# Mutating an antibody Fv against a Klebsiella AraC-family regulator

The target was an AraC-family transcriptional regulator from Klebsiella variicola, possibly a single domain of it.

Target sequence: MQHHVPLSDSIISNSQTLVNSAIQYIYQNIKNNISVYDISEYLQVSRQYVHRIFKKQTGMTVNTFISHKKNRICDDGYHPRY

Starting Fv, heavy and light chains: VH: EVQLVESGGGLIQPGGSLRLSCAASGFTFSSYAMSWVRQAPGKGLEWVSVIWRRGTIYYADSVKGRFTISRDNSKNTLYLQMSSLRAEDTAVYYCARTDFIALAYWGQGTMVTVSS VL: DIQMTQSPFTLSASVGDRVTITCRASQSIYLNVNWYQQKPGKAPKLLIYANNNLLSGVPSRFSGSESGTDFTLTISSLQPEDFATYYCQQHSSTSITFGQGTKVEIK

Here is the predicted structure of the unmutated complex.
């Protein structure tokens, strides 16, 4: 097993907190263009680490998640919370 | 040990300008967003500005157009250039390391007094 | 901007009391709220991040919770060293907003 992305300096290194905050960022910015780069800048971690922890927790890539939420908002007029 | 040391505060007349500095040590400065937060005497905390590690900047509405945040990663230093100062800008100014959602470490603050 | 309405403004309590401080967000979808302690003449210190995560070294009598737009800091058994002012703070991707503060005074 390969050891990745030490977050040794930050007080916030829990991957569940990081992914939950990424999801919050996506919903807060869903009307704009959002990239993995923007999320990695916000979380102050690498893009590779964002990809890994996001897929592990949600079962989908960041880009798929963003696309799915944009399509649901457009189709239904809902702001998804689930 | 994380340390943040603000300097550059003082007494200035309304309409004047002042530059604050925050010297950082004990962490990789370029890896963190940095914020300024102020506190008027006897009052609560007011966020002023944040600069993200790749240079994205946000300001509180109360200071937009008058204050400029910047950073020099080669010197491990955060700056706040203040201009068109008003009496309501009188406050202790704190610099803080921003661990994405939280203001994790704070300096001791530097006092800015804007008075005729 | 998201406004954070903190209550009460001042709270008097005895050692051993359970103390509850509340912040209400003016609008809240996907909000992280942090809590800070400030003693007179000192910089604030972070206690709790992301609603309910206790910072290492903070006593376990401190806890945070959320329900809807209400965010709560609880001190389960107040100690003399907990005399301080407490601030909530929200962090969105573009803004940071503090509550007005709650001064906790020991009777």
């Amino acid at each position: 097993m390969q050891h990745h992305v030490p977050l040794s300096d930050s007080i916030i290194s829990n991957s569940q907190t990081l992914v939950n905050s990424a999801i919050q960022y996506i919903y807060q910015n869903i009307k704009n263009n959002i990239s993995v780069y923007d999320i990695s800048e916000y979380l102050q971690v690498s893009r590779q680490y964002v990809h890994r922890i996001f897929k592990k927790q949600t079962g989908m890539t960041v880009n798929t998640f963003i696309s799915h939420k944009k399509n649901r908002i457009c189709d239904d007029g809902y702001h998804p919370r689930y | 040990e994380v340390q943040l040391v603000e300097s550059g505060g003082g007494l200035i007349q309304p309409g004047g300008s002042l530059r604050l500095s925050c010297a950082a040590s004990g962490f990789t400065f370029s890896s963190y967003a940095m914020s300024w937060v102020r506190q008027a005497p006897g009052k609560g905390l007011e966020w002023v500005s944040v600069i993200w590690r790749r240079g994205t900047i946000y300001y509180a509405d109360s200071v937009k157009g008058r204050f400029t945040i910047s950073r020099d990663n080669s010197k491990n230093t955060l700056y706040l250039q203040m201009s068109s100062l008003r009496a309501e800008d009188t406050a202790v100014y704190y610099c803080a390391r921003t661990d994405f959602i939280a203001l994790a470490y704070w300096g001791q603050g530097t006092m800015v007094t804007v008075s005729s | 901007d998201i406004q954070m309405t903190q209550s009460p403004f001042t709270l008097s309590a005895s050692v051993g009391d359970r103390v509850t401080i509340t912040c209400r967000a003016s609008q809240s979808i996907y909000l992280n709220v942090n809590w800070y302690q400030q003693k007179p003449g000192k910089a604030p210190k972070l206690l709790i991040y992301a609603n309910n995560n206790l910072l290492s070294g903070v006593p376990s009598r401190f806890s945070g919770s959320e329900s809807g737009t209400d965010f709560t800091l609880t001190i389960s058994s107040l100690q003399p060293e907990d005399f301080a002012t407490y601030y909530c703070q929200q962090h969105s991707s573009t803004s940071i907003t503090f509550g007005q503060g709650t001064k906790v005074e020991i009777k």

The site comprised a loop around target D9–I12, a helical face from L18 to N29, and a second helix running through E41 and Y42 into a loop at Q44. Residues are numbered sequentially along each chain, not by an antibody scheme. All structures and binding outcomes were computed rather than measured, so experiments might disagree. Each mutant was built on the best design so far, the incumbent, and compared with it.

## The heavy-chain loops and CDR-L1

After heavy-chain A102→G and Y105→G, the binder was predicted to bind more loosely. In CDR-H3, A102 had grazed target I12 and Y105 had rested against target I11. The mutant could not be placed reliably on the target. Glycine removes nonpolar surface and loosens a loop, and either effect may have mattered, but the two mutations were not separated.

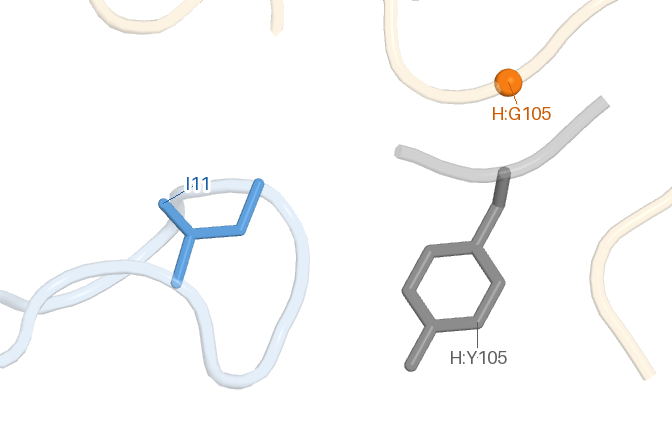
Heavy-chain Y105→G near target I11, with the old side chain in gray, the new one in orange and target residues in blue. Dashes in these pictures mark polar contacts in a single prediction; a bond that most other predictions lack is treated as absent in the text.

The predicted outcome of heavy-chain W52→R was no real change in binding. The CDR-H2 tryptophan had lain against target Y42 and Q44, while arginine kept only Y42. Its long chain and flat guanidinium group can both lie along an aromatic ring, which may have made it an adequate substitute. The starting design stayed.

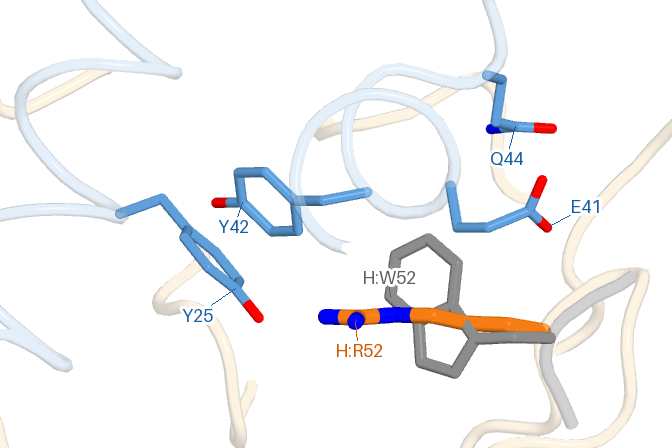
Heavy-chain W52→R with target Y25, E41, Y42 and Q44.

With the incumbent as the baseline, light-chain L31→M and N32→A left predicted affinity about level. At CDR-L1 position 31, methionine brushed target Q24 just as leucine had. Alanine gave up the hydrogen bond from N32 to Q24 and found no lasting replacement, suggesting that this bond contributed little. Neither mutation was kept.

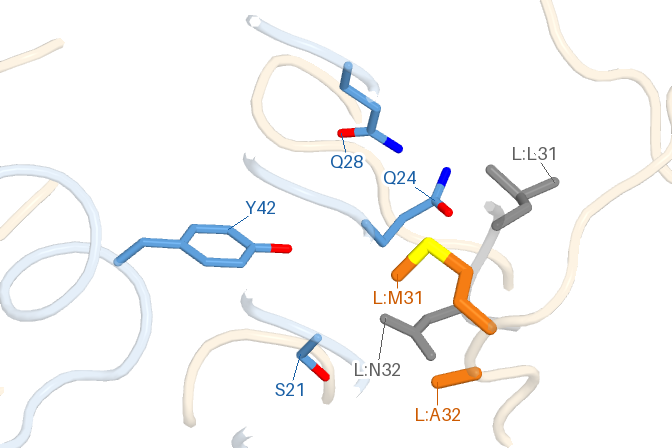
Light-chain L31→M and N32→A with target S21, Q24, Q28 and Y42.

Heavy-chain R97→I registered as a predicted regression from the incumbent. At the base of CDR-H3, arginine had hydrogen-bonded to the backbone of target D9, and without it the complex was too uncertain to read. Isoleucine is short and has no side-chain donor, so it probably left that loop less well anchored.

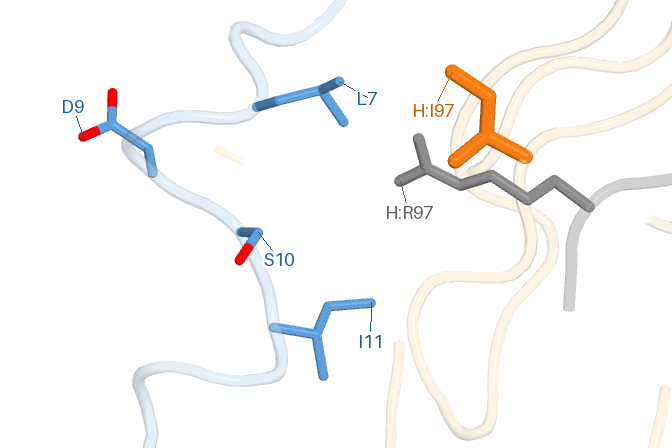
Heavy-chain R97→I with target L7, D9, S10 and I11.

The heavy-chain D99→N mutant's modelled affinity appeared lower than the incumbent's. This CDR-H3 aspartate had hydrogen-bonded to target S10 and the backbone of I11, while also nestling against I11. No dependable binding geometry emerged for asparagine. The two side chains are nearly the same size, which points to the carboxylate's charge or its paired acceptor oxygens as the missing feature.

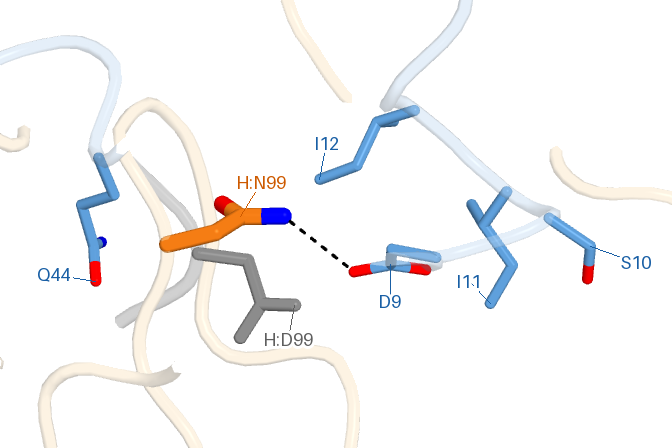
Heavy-chain D99→N with target D9, S10, I11, I12 and Q44.

## Around target Y42

After heavy-chain A33→K, the binder was expected to bind more tightly. The CDR-H1 alanine had offered only a backbone hydrogen bond to target Q44. Lysine instead lay along Y42 and Q44 and hydrogen-bonded to the Y42 backbone. Its amine plausibly suited the exposed carbonyls at this helix end.

Nearby, heavy-chain S31 and F100 gained backbone bonds to Q44, and W52 traded contact with Q44 for E41. Heavy-chain R53 lost its bond to the Q44 backbone, and R54 its bond to target Y37. The K33 mutant became the incumbent.

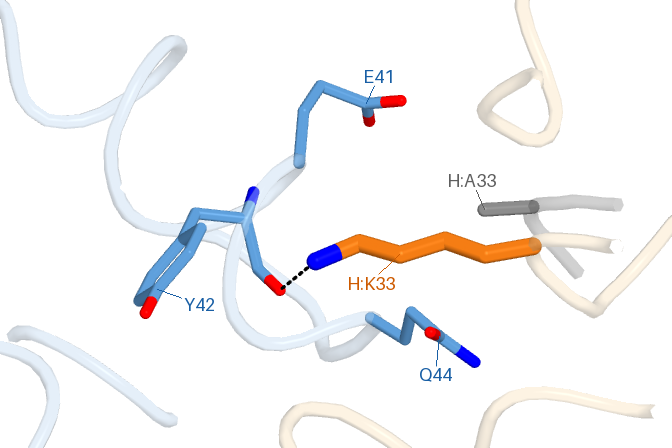
Heavy-chain A33→K with target E41, Y42 and Q44.

The predicted outcome of heavy-chain W52→R together with light-chain S93→P was a large loss of binding. In CDR-L3, S93 had touched target Y25 and hydrogen-bonded to Q28 and N29, using its backbone as well for Q28. Proline, which lacks both a hydroxyl and a backbone NH, merely leaned against Y25, Q28 and Y42.

R52 kept target Y42 but not E41, while heavy-chain K33 lost its hold on Y42 and S31 its bond to Q44. The earlier tolerance of W52→R cast suspicion on proline, although arginine now sat near another positive charge in K33 and could have shared the blame.

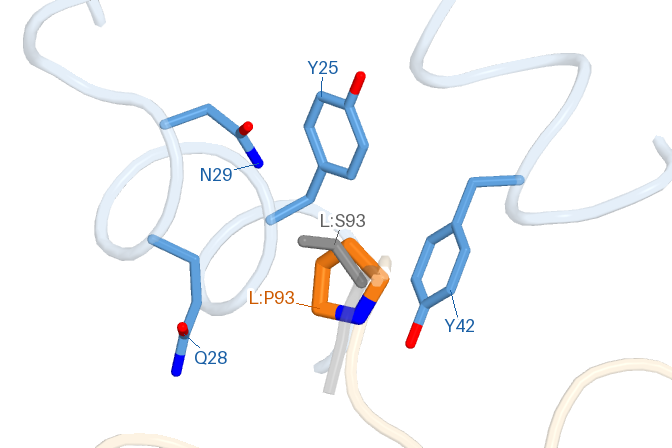
Light-chain S93→P with target Y25, Q28, N29 and Y42.

Against the incumbent baseline, heavy-chain S31→H held predicted affinity steady. The backbone bond from this CDR-H1 position to target Q44 survived, as it needs no particular side chain. Histidine also reached target L7, but that peripheral contact apparently added little, and serine was retained.

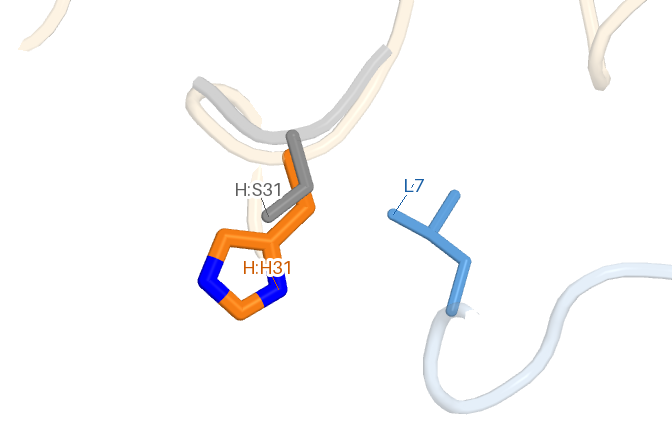
Heavy-chain S31→H beside target L7.

## The heavy chain at the target's N-terminal stretch

Heavy-chain F100→D came out as a predicted step back from the incumbent. The CDR-H3 phenylalanine had sat among target I12, L18 and L43, with a backbone bond to Q44. The mutant adopted a different pose, in which aspartate met target V45 and Y49 and hydrogen-bonded to S46. Burying a carboxylate among aliphatic side chains is costly, which probably explains the move.

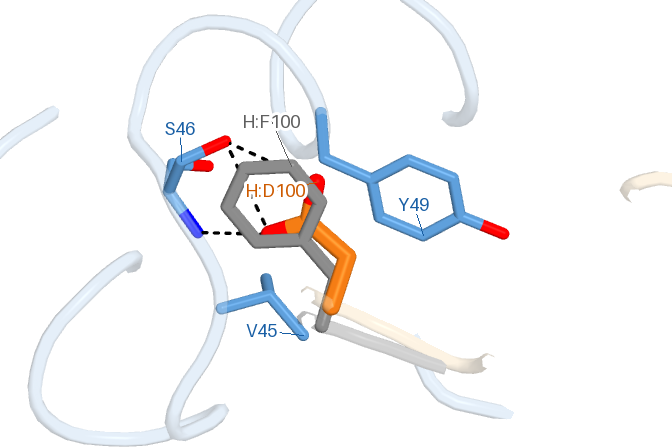
Heavy-chain F100→D with target V45, S46 and Y49, the old binder laid onto the new pose.

For heavy-chain Y32→Q, computed affinity seemed the same as the incumbent's. The CDR-H1 tyrosine had covered target D9 and S10 and hydrogen-bonded to both, whereas glutamine only skimmed S8, D9, S10 and Q44. Heavy-chain S31 and R53 also lost contacts with Q44. A new backbone bond from heavy-chain T28 to D9 may have partly compensated, but tyrosine stayed.

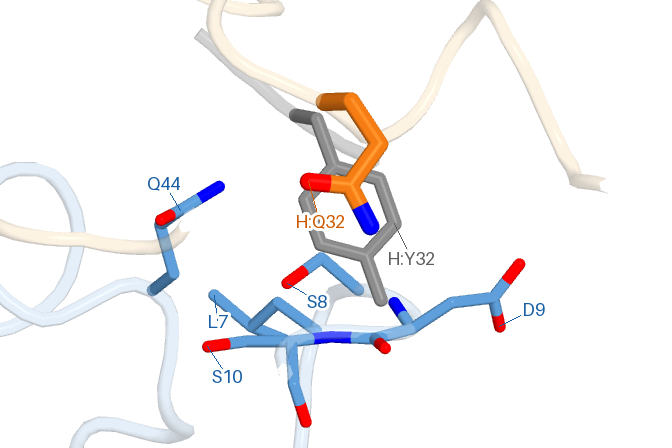
Heavy-chain Y32→Q with target L7, S8, D9, S10 and Q44.

After heavy-chain R97→H, the model suggested looser binding. Histidine lost the bond to the target D9 backbone and made no persistent contact of its own. Heavy-chain T28 picked up bonds to D9, and K33 gained a backbone bond to Q44 as S31 and F100 lost theirs. With both isoleucine and histidine falling short, the position seemed to need arginine's reach, its charge or both.

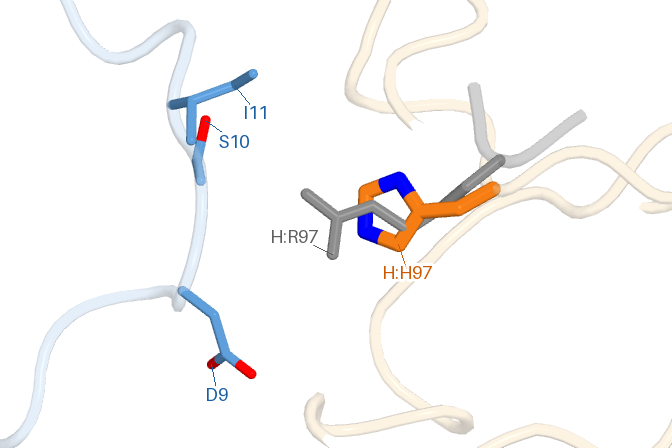
Heavy-chain R97→H with target D9, S10 and I11.

## CDR-H3 and the light chain along the target helices

The predicted outcome of heavy-chain T98→I with light-chain I29→F was a gain in binding. In CDR-H3, T98 had by now only a faint contact with target Q44, whereas I98 made a backbone hydrogen bond to it. In CDR-L1, phenylalanine lay against target Y27 as isoleucine had, now pairing two aromatic rings.

Heavy-chain K33 gained a backbone bond to Q44 but no longer lay along Y42, and S31 and F100 lost their Q44 bonds. Heavy-chain D99 reached target I12, and light-chain H91 formed a backbone bond to Y42. The interface may have settled more snugly, though neither mutation could be credited alone. Both entered the incumbent.

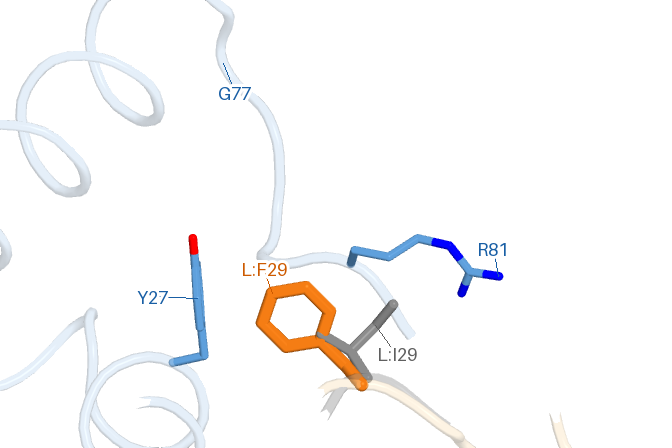
Light-chain I29→F with target Y27, G77 and R81.

Relative to this incumbent, light-chain S93→M sharply lowered predicted affinity. Methionine touched target Y25 and N29, but the hydrogen bonds to Q28 and N29 disappeared. This mutation stood alone, and it removed the same bonds as proline had. A small polar side chain therefore seemed to suit these target amides far better than nonpolar bulk did.

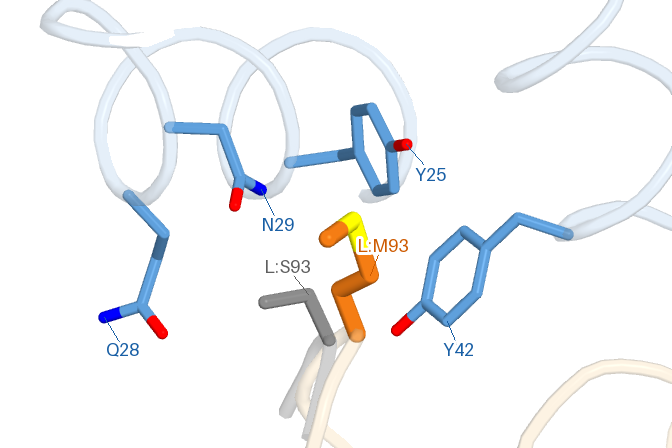
Light-chain S93→M with target Y25, Q28, N29 and Y42.

Light-chain Y30→I registered as a predicted improvement on the incumbent. The CDR-L1 tyrosine had spread across target N20, I23, Q24 and Y27, while isoleucine scarcely reached Q24. Its neighbours gained instead: light-chain F29 met target Q28, and L31 met I23 and formed a backbone bond to Q24. Removing the large ring may have let the loop seat better along the helix. I30 was carried forward.

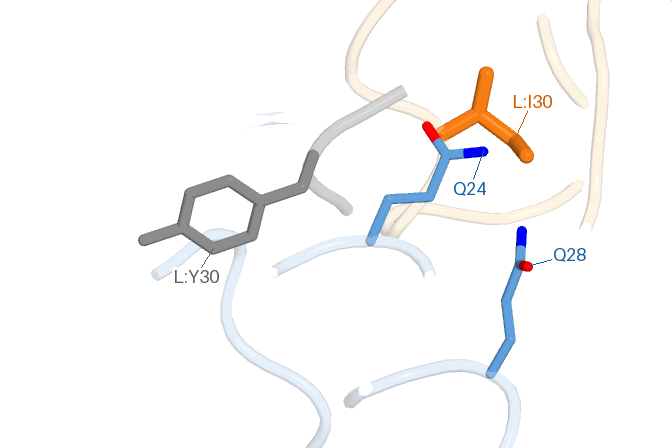
Light-chain Y30→I with target Q24 and Q28, the old binder laid onto the new pose.

The light-chain L31→T mutant's predicted affinity appeared to match the incumbent's. Leucine had rested against target I23, Q24 and R81. Threonine gave up that packing, kept the backbone bond to Q24 and added a side-chain bond to it. The exchange looked roughly even, and leucine remained.

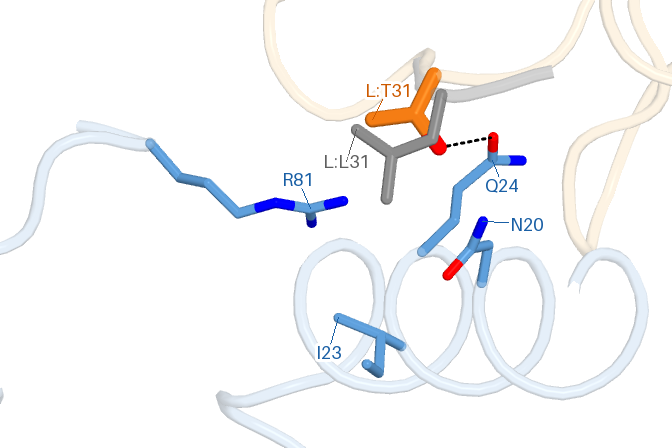
Light-chain L31→T with target N20, I23, Q24 and R81.

## The CDR-H1 rim

After heavy-chain F27→W, the binder was expected to bind as before. Both rings made only glancing contact with target D9, so the larger one apparently had little to engage. Heavy-chain S31 gained contact with target L7, without evident benefit, and the mutation was dropped.

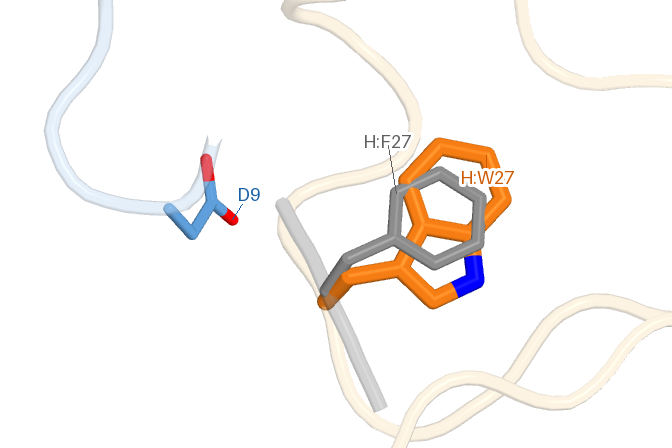
Heavy-chain F27→W beside target D9.

## The assembled interface

The best design carried heavy-chain A33→K and T98→I with light-chain I29→F and Y30→I. It was predicted to bind far better than the starting Fv, with moderate confidence in the modelled interface.

Final Fv: VH: EVQLVESGGGLIQPGGSLRLSCAASGFTFSSYKMSWVRQAPGKGLEWVSVIWRRGTIYYADSVKGRFTISRDNSKNTLYLQMSSLRAEDTAVYYCARIDFIALAYWGQGTMVTVSS VL: DIQMTQSPFTLSASVGDRVTITCRASQSFILNVNWYQQKPGKAPKLLIYANNNLLSGVPSRFSGSESGTDFTLTISSLQPEDFATYYCQQHSSTSITFGQGTKVEIK

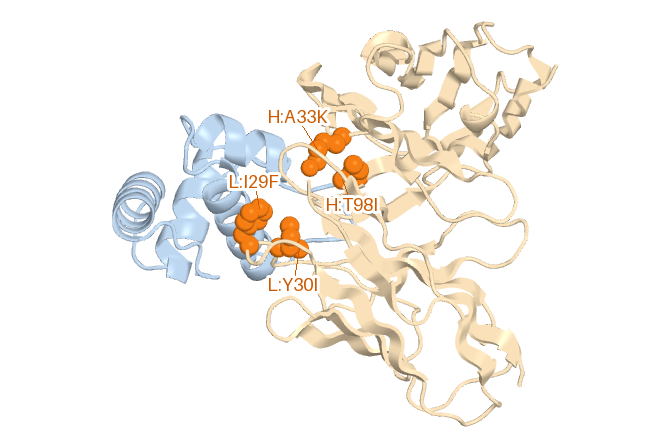
The whole final complex, with the target in pale blue, the binder in pale orange and side chains that differ from the start as orange spheres.

At the target's D9–I11 loop, the predictions favored a long, positive donor at heavy-chain R97 and a carboxylate at D99. They favored a hydrophobic ring at heavy-chain F100 for the patch of target I12, L18 and L43, and lysine at heavy-chain position 33 for the Y42 backbone. Heavy-chain R53 and R54 formed salt bridges with target E41, but were never varied.

Along the target's Q24–N29 face, the predictions favored a small hydrogen-bonding side chain at light-chain S93 and isoleucine over tyrosine at light-chain position 30. Heavy-chain I98 and light-chain F29 were supported only as a pair. Heavy-chain positions 27, 31 and 32 and light-chain position 31 tolerated the substitutions tried, as did heavy-chain 52 and light-chain 32 in the starting design.

The models argued against shortening heavy-chain R97, neutralizing D99, putting a negative charge at F100, or reducing A102 and Y105 to glycine together. Most strongly, they disfavored replacing light-chain S93 with a nonpolar side chain that abandoned the hydrogen bonds to target Q28 and N29.